The target is a protein containing a polymerase beta nucleotidyltransferase domain.

Target sequence: MYQTRRTNNQFSKRDEQDLKNFLPLLVKKYRPKKIILFGSRARGDANEKSDVDLVIVANLKVRFFKRIGMILDLYKGKRDLEPLVYTEVEFDKMIKEKRPFIEKVLKEGIILYENRYL

The starting design, a 93-residue helical minibinder: MSEDKLDPAQKKFLEYIRRLVRPGGKPEKLQRLLDALPSDYDEIKEELAEYAENAPPRFLEALKKFIEAIAKQKPDEREDLEKIIAEVEKRQQ

A model of the two together, with the target as the first chain:
């Protein structure tokens, strides 16, 4: 069951509709464990033209750069999407290593979807 | 004409990279992509960072070297990445 909590505080109605349409498709097709909004929209300093920045935790069995293209192929929204996709192993390792990028995402990010049952 | 060998995901990745390197583009997003690389890219991270620092005045040249460095580190991605480089070079004309 998909939930869209915490998607609407920083978005216009049209941006919210783009994500509302996209997130269920993303969940159905790629079965992510977690989707995190980060960047200016998560911080609250975005404008209408700002990118949608997502970290997606999903166990896709392809190389990192191909994952970006796969997500973008699914996306039909008007705003530029910036998707970064990690497997659980990659994501957990970067957290343990305290990678500055991942620490920033965890600090400012808003969880848009989480599959709590592994 | 063989520019149509790219599959849909490869085409979308090229569109993404072009957005980063265009005039008025997002050079900070290229640096963010370097910072976001999974740990198995660490061995070339310093080389990639040098390319990213040079990106604003010569984006396409730096992007080409960035993709070539990844292809050297990740041989199983080399063929796909070289196709993307060729498409980027065509757009420089």
């Amino acid at each position: 069951m998909y939930q869209t909590r915490r998607t609407n505080n920083q978005f216009s109605k049209r941006d919210e509709q783009d994500l509302k349409n996209f997130l269920p498709l993303l969940v159905k097709k790629y079965r992510p464990k977690k989707i995190i909004l980060f960047g200016s929209r998560a911080r609250g300093d975005a404008n209408e033209k700002s990118d949608v920045d997502l970290v997606i935790v999903a166990n896709l069995k392809v190389r990192f750069f191909k994952r970006i293209g796969m997500i973008l192929d699914l996306y039909k929204g008007k705003r530029d999407l910036e998707p970064l996709v990690y497997t659980e192993v990659e994501f957990d390792k970067m957290i343990k290593e305290k990678r500055p990028f991942i620490e920033k995402v965890l600090k400012e990010g808003i969880i848009l979807y989480e599959n709590r049952y592994l | 004409m063989s520019e149509d060998k790219l599959d849909p995901a490869q085409k979308k990745f090229l569109e993404y990279i072009r957005r980063l390197v265009r005039p008025g583009g997002k050079p900070e997003k290229l640096q963010r992509l370097l910072d976001a690389l999974p740990s198995d890219y660490d061995e070339i991270k310093e080389e990639l960072a040098e390319y990213a620092e040079n990106a604003p005045p010569r984006f396409l040249e730096a992007l080409k070297k960035f993709i070539e460095a990844i292809a050297k580190q990740k041989p199983d991605e080399r063929e796909d990445l070289e196709k993307i480089i060729a498409e980027v070079e065509k757009r420089q004309q």

The site on the target includes a helix displaying hydrophobic Phe64, Phe65, Ile68 and Leu72, with positive Arg63 and Lys66 near its start. Acidic Asp51, Asp53, Asp80 and Glu82 form another part, and Leu84, Tyr86 and Phe101 offer more nonpolar surface. All structures and binding outcomes here are predictions, with no affinity measurements behind them. Each round is compared with the baseline, the best design so far.

## Round 1: p.Arg19Phe

The mutation p.Arg19Phe, in helix 1, is disfavored by the calculation. The binder's arginine forms salt bridges with target Asp80 and Glu82, whereas phenylalanine settles against target Phe65 and Ile68. The pose shifts, and binder Ala9 and Lys12 lose packing along the target helix. The new contacts apparently do not repay the lost charge pairing and fit.

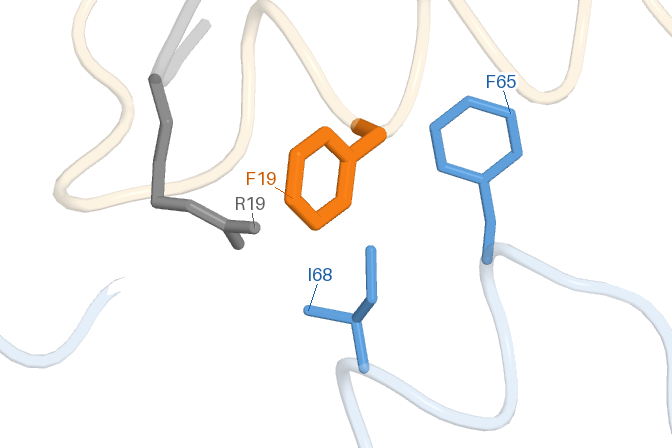
The p.Arg19Phe site with the old binder laid onto the new pose, showing the old side chain in gray, the new one in orange, and target Phe65 and Ile68 in blue. Dashes in these pictures mark polar contacts in a single prediction; the text counts only contacts that most of the models share.

## Round 2: p.Arg19Asn and p.Ala36Tyr

Pairing p.Arg19Asn with p.Ala36Tyr, in helix 2, gives a design the calculation disfavors. Asparagine finds no lasting partner, while tyrosine keeps alanine's packing against target Leu84 and Phe101 and its backbone hydrogen bond to Tyr86. Binder Lys29 and Arg32 also lose their salt bridges to target Asp53. Lost charge pairing is a plausible cause, though the mutations cannot be judged separately.

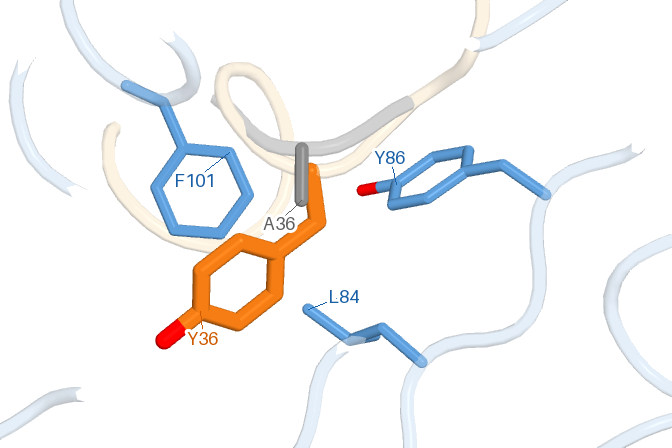
The p.Ala36Tyr site with target Leu84, Tyr86 and Phe101.

## Round 3: p.Lys29Arg

With p.Lys29Arg in helix 2, the prediction is essentially unchanged. Lysine pairs with target Asp51 and Asp53, and arginine with Asp51 and Glu82. The acidic patch seems able to accommodate either positive side chain, and the baseline keeps lysine.

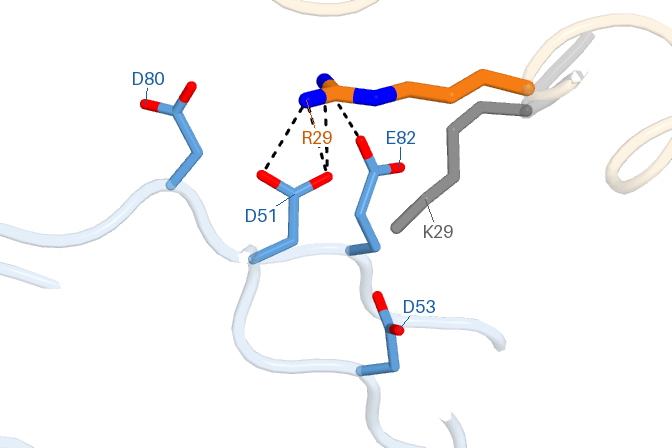
The p.Lys29Arg site with target Asp51, Asp53, Asp80 and Glu82.

## Round 4: p.Phe66Val

The helix 4 mutation p.Phe66Val comes out about level with the baseline. The binder's phenylalanine rests against target Phe65, a contact the smaller valine does not maintain, and binder Leu33 loses touch with target Phe64. This aromatic pairing appears dispensable, but the mutation is not retained.

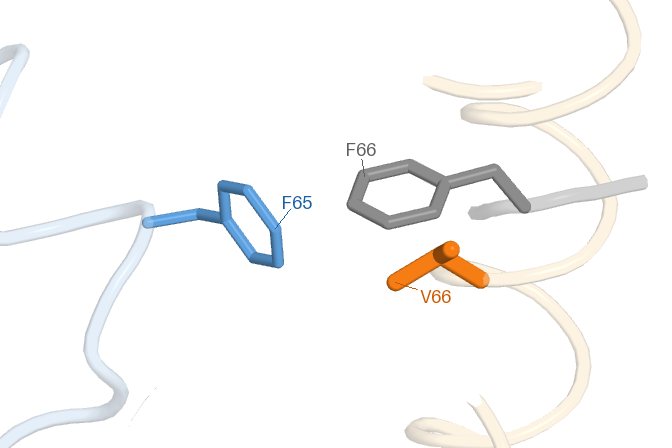
The p.Phe66Val site and target Phe65, with the old binder laid onto the new pose.

## Round 5: p.Arg32Lys

For p.Arg32Lys, in helix 2, the calculation shows no real preference. Arginine lies against target Phe38 and Phe101 and pairs with Asp53, while lysine holds no steady contact. New contacts elsewhere, including a salt bridge from binder Lys29 to target Glu82, may offset the loss. Arginine stays.

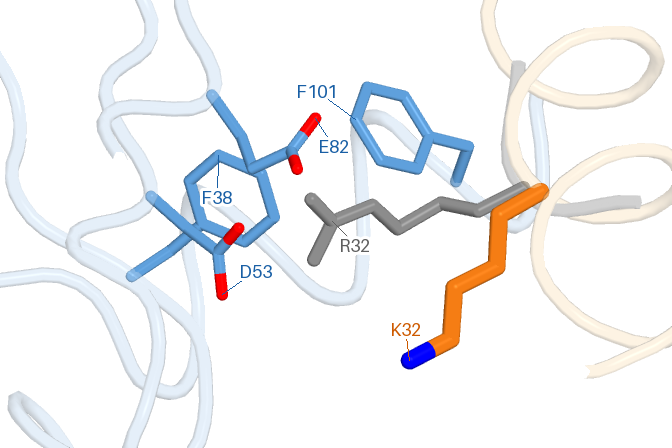
The p.Arg32Lys site with target Phe38, Asp53, Glu82 and Phe101.

## Round 6: p.Arg19Gln

Back in helix 1, p.Arg19Gln is disfavored. Glutamine only grazes target Asp80 and Glu82, where arginine forms salt bridges. Phenylalanine, asparagine and glutamine all remove the charge and all appear in disfavored designs, suggesting that this baseline benefits from a long, positive side chain here.

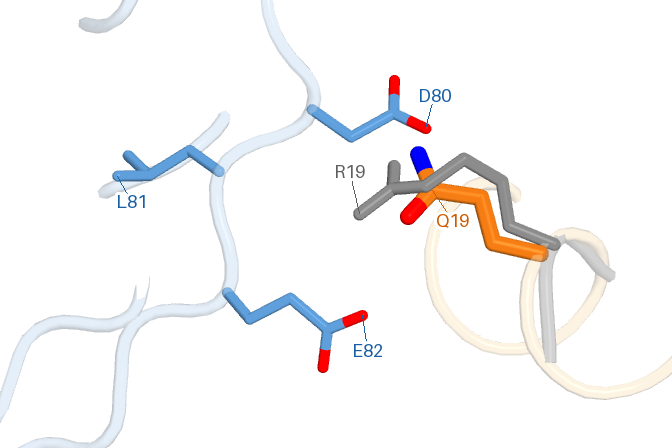
The p.Arg19Gln site with target Asp80, Leu81 and Glu82.

## Round 7: p.Lys29Asn and p.Leu33Phe

Together, p.Lys29Asn and p.Leu33Phe in helix 2 are neither favored nor disfavored. Asparagine gives up lysine's salt bridges to target Asp51 and Asp53. Phenylalanine meets target Phe65 and Ile68, where leucine touches Phe64. The new packing might balance the lost charge, or both changes might matter little; neither is kept.

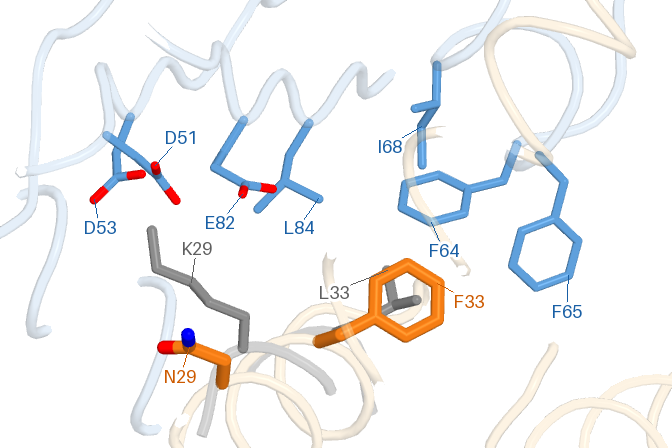
The p.Leu33Phe and p.Lys29Asn sites with target residues including Asp51, Asp53, Phe64, Phe65 and Ile68.

## Round 8: p.Lys12His

Introducing p.Lys12His into helix 1 is disfavored by the calculation. Histidine preserves lysine's packing against target Gly69, Leu72 and Asp73, and even adds a hydrogen bond to Asp73, although binder Leu33 loses contact with target Phe64. The contacts offer no clear explanation. One possibility is that mostly neutral histidine complements the nearby acid less well than lysine.

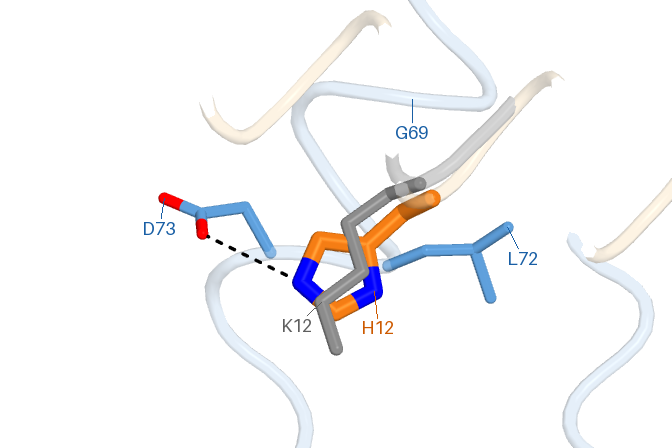
The p.Lys12His site with target Gly69, Leu72 and Asp73.

## Round 9: p.Lys29Met and p.Ala36Leu

The combination of p.Lys29Met and p.Ala36Leu is strongly disfavored. No reliable binding arrangement emerges, so the new contacts are unknown. Methionine cannot reproduce lysine's salt bridges to target Asp51 and Asp53, and leucine adds bulk where alanine meets target Leu84 and Phe101. Yet earlier designs stay docked with a neutral residue at binder position 29 or tyrosine at 36, so leucine's particular shape, or the combination, may be responsible.

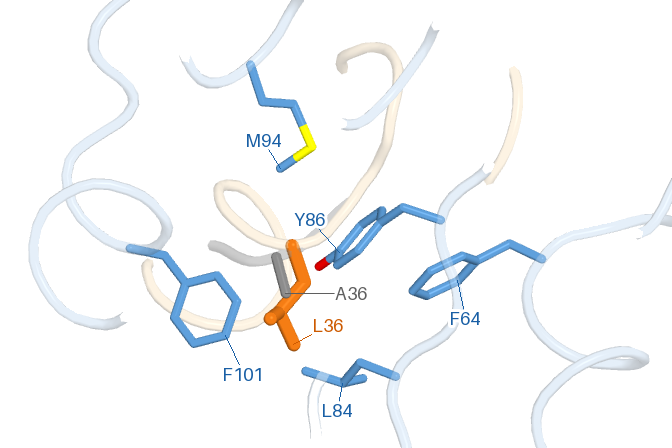
The p.Ala36Leu site with target Phe64, Leu84, Tyr86, Met94 and Phe101.

## Round 10: p.Lys45Arg

In helix 3, p.Lys45Arg makes little difference to the calculation. Either side chain puts a positive charge near target Arg99, so any repulsion presumably persists. The starting design remains the baseline.

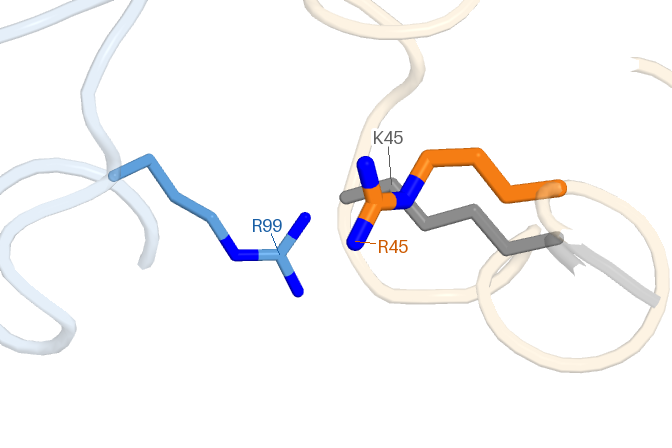
The p.Lys45Arg site with target Arg99.

## Round 11: p.Glu50Asp

The mutation p.Glu50Asp, also in helix 3, is favored by the calculation and enters the baseline. It shortens the side chain while keeping its negative charge. Neither version makes steady contact with the target at this stage, so direct contacts do not explain the gain. Binder Asp76 now touches target Arg63, but that also happens in rounds with unchanged outcomes.

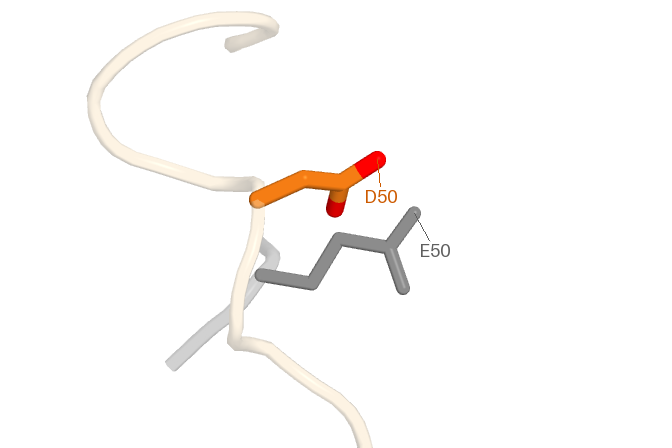
The p.Glu50Asp site, with no target residue close enough to draw.

## Round 12: p.Gln10Glu

Added to the new baseline, p.Gln10Glu in helix 1 is disfavored. Glutamine has no consistent target partner, and glutamate merely brushes target Lys66 without establishing a salt bridge. Opposite charges in proximity do not guarantee a benefit, and the contacts leave this decline unexplained.

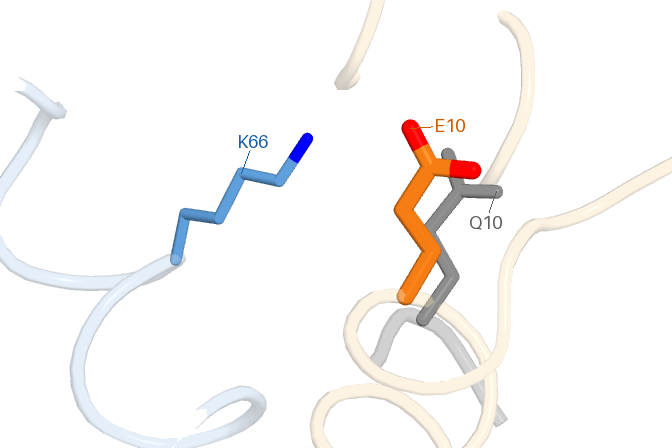
The p.Gln10Glu site with target Lys66.

## Round 13: p.Lys29Arg and p.Lys74Tyr

When p.Lys29Arg returns alongside the loop mutation p.Lys74Tyr, the calculation disfavors the pair. Arginine keeps the salt bridge to target Asp51 and adds one to Glu82, but loses lysine's packing against Asp51. Tyrosine rests on target Arg63, replacing a positive charge near it.

These changes look mostly helpful and do not readily explain the result, although binder Lys12 also loses contact with target Gly69. The neutral outcome in round 3 casts suspicion on the tyrosine or the combination, but that test uses a different baseline.

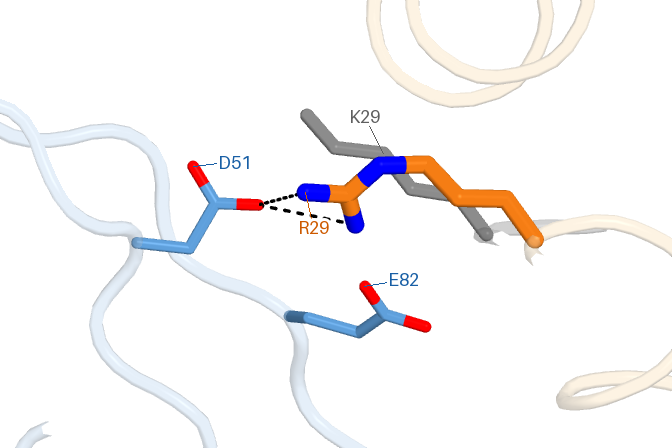
The p.Lys29Arg site with target Asp51 and Glu82.

## Round 14: p.Ala9Pro and p.Phe66Leu

Combining p.Ala9Pro in helix 1 with p.Phe66Leu in helix 4 is strongly favored by the calculation, and both join the baseline. Proline keeps alanine's contacts with target Gly69 and Met70 and also reaches Lys66. Leucine only skims target Phe65, against which the old phenylalanine packs.

The wider interface adjusts too. Binder Gln10 meets target Lys66, binder Lys26 pairs with target Asp80, and binder Lys29 leans on target Glu82, while binder Arg19, Pro38 and Tyr41 lose some packing. Proline's rigid ring may steady the start of its helix, and the smaller leucine may let the binder settle differently. Neither can be credited alone.

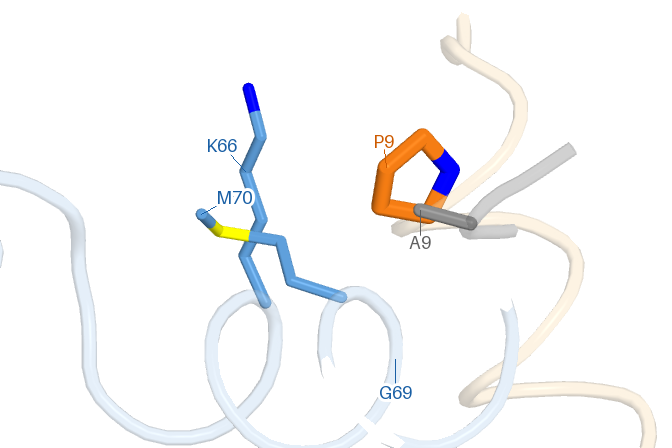
The p.Ala9Pro site with target Lys66, Gly69 and Met70.

## Round 15: p.Pro38Ile and p.Glu46Asn

The loop mutation p.Pro38Ile and helix 3 mutation p.Glu46Asn leave the prediction about where it is. Isoleucine adds target Tyr86 to proline's contacts with Phe64 and Glu90. Asparagine hydrogen-bonds to target Arg63, which glutamate scarcely reaches. The added contacts bring no evident advantage, so the baseline stands.

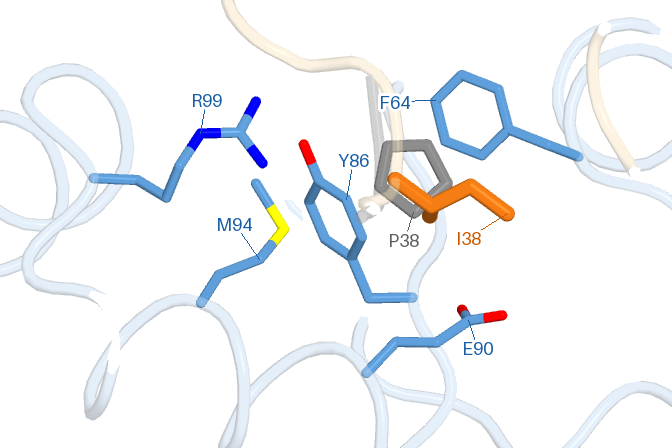
The p.Pro38Ile site with target Phe64, Tyr86, Glu90, Met94 and Arg99.

## Round 16: p.Lys26Trp and p.Glu47Trp

With p.Lys26Trp in a loop and p.Glu47Trp in helix 3, the design is heavily disfavored. Binder Lys26 forms salt bridges with target Asp51, Asp80 and Glu82, whereas its replacement has no stable partner.

In this baseline, binder Glu47 hydrogen-bonds to the backbone of target Phe64, Phe65 and Lys66, probably capping the exposed amide groups at the start of that helix. Tryptophan retains the packing against target Arg63 and Phe65 but loses those bonds. Either loss of polar contacts could account for the decline.

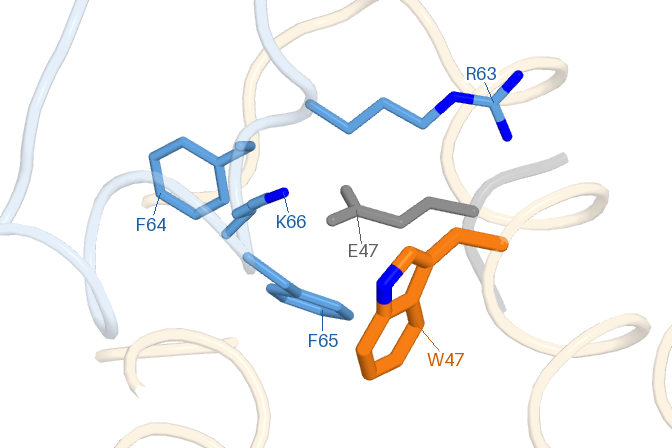
The p.Glu47Trp site with target Arg63, Phe64, Phe65 and Lys66.

## What the predictions favor

The best design comes from round 14 and carries p.Ala9Pro, p.Glu50Asp and p.Phe66Leu. The calculation strongly favors it over the start, and its interface is confidently predicted.

Final sequence: MSEDKLDPPQKKFLEYIRRLVRPGGKPEKLQRLLDALPSDYDEIKEELADYAENAPPRFLEALKKLIEAIAKQKPDEREDLEKIIAEVEKRQQ

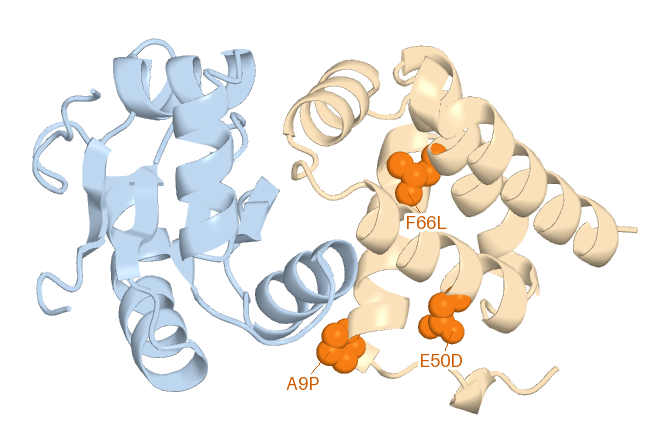
The whole final complex, with the target in pale blue, the binder in pale orange, and side chains that differ from the start as orange spheres.

The predictions favor a binder that covers the target's nonpolar surface with hydrophobic side chains. Binder Phe13, Tyr16, Leu33, Leu37, Ile44 and Leu48 collectively cover target Phe64, Phe65, Ile68 and Leu72, while the binder's small Ala36 sits against target Leu84 and Phe101. Proline at binder position 9 and leucine at 66 are favored as a pair.

Around that surface, the predictions favor complementary charges. Binder Lys26, Lys29 and Arg32 face the acidic patch, with some tolerance for substitution at 29 and 32, and lysine is preferred to histidine at 12. Binder Arg19 is preferred in the starting design, although it is no longer a steady contact in the final one. At the target's basic end, binder Asp7 pairs with target Lys66, binder Asp50 now pairs with target Arg63, and binder Glu47 bonds to the helix backbone.

The changes to avoid, according to the predictions, are those that trade well-placed charges for hydrophobic bulk, above all methionine at binder position 29 combined with leucine at 36, and tryptophans at both 26 and 47.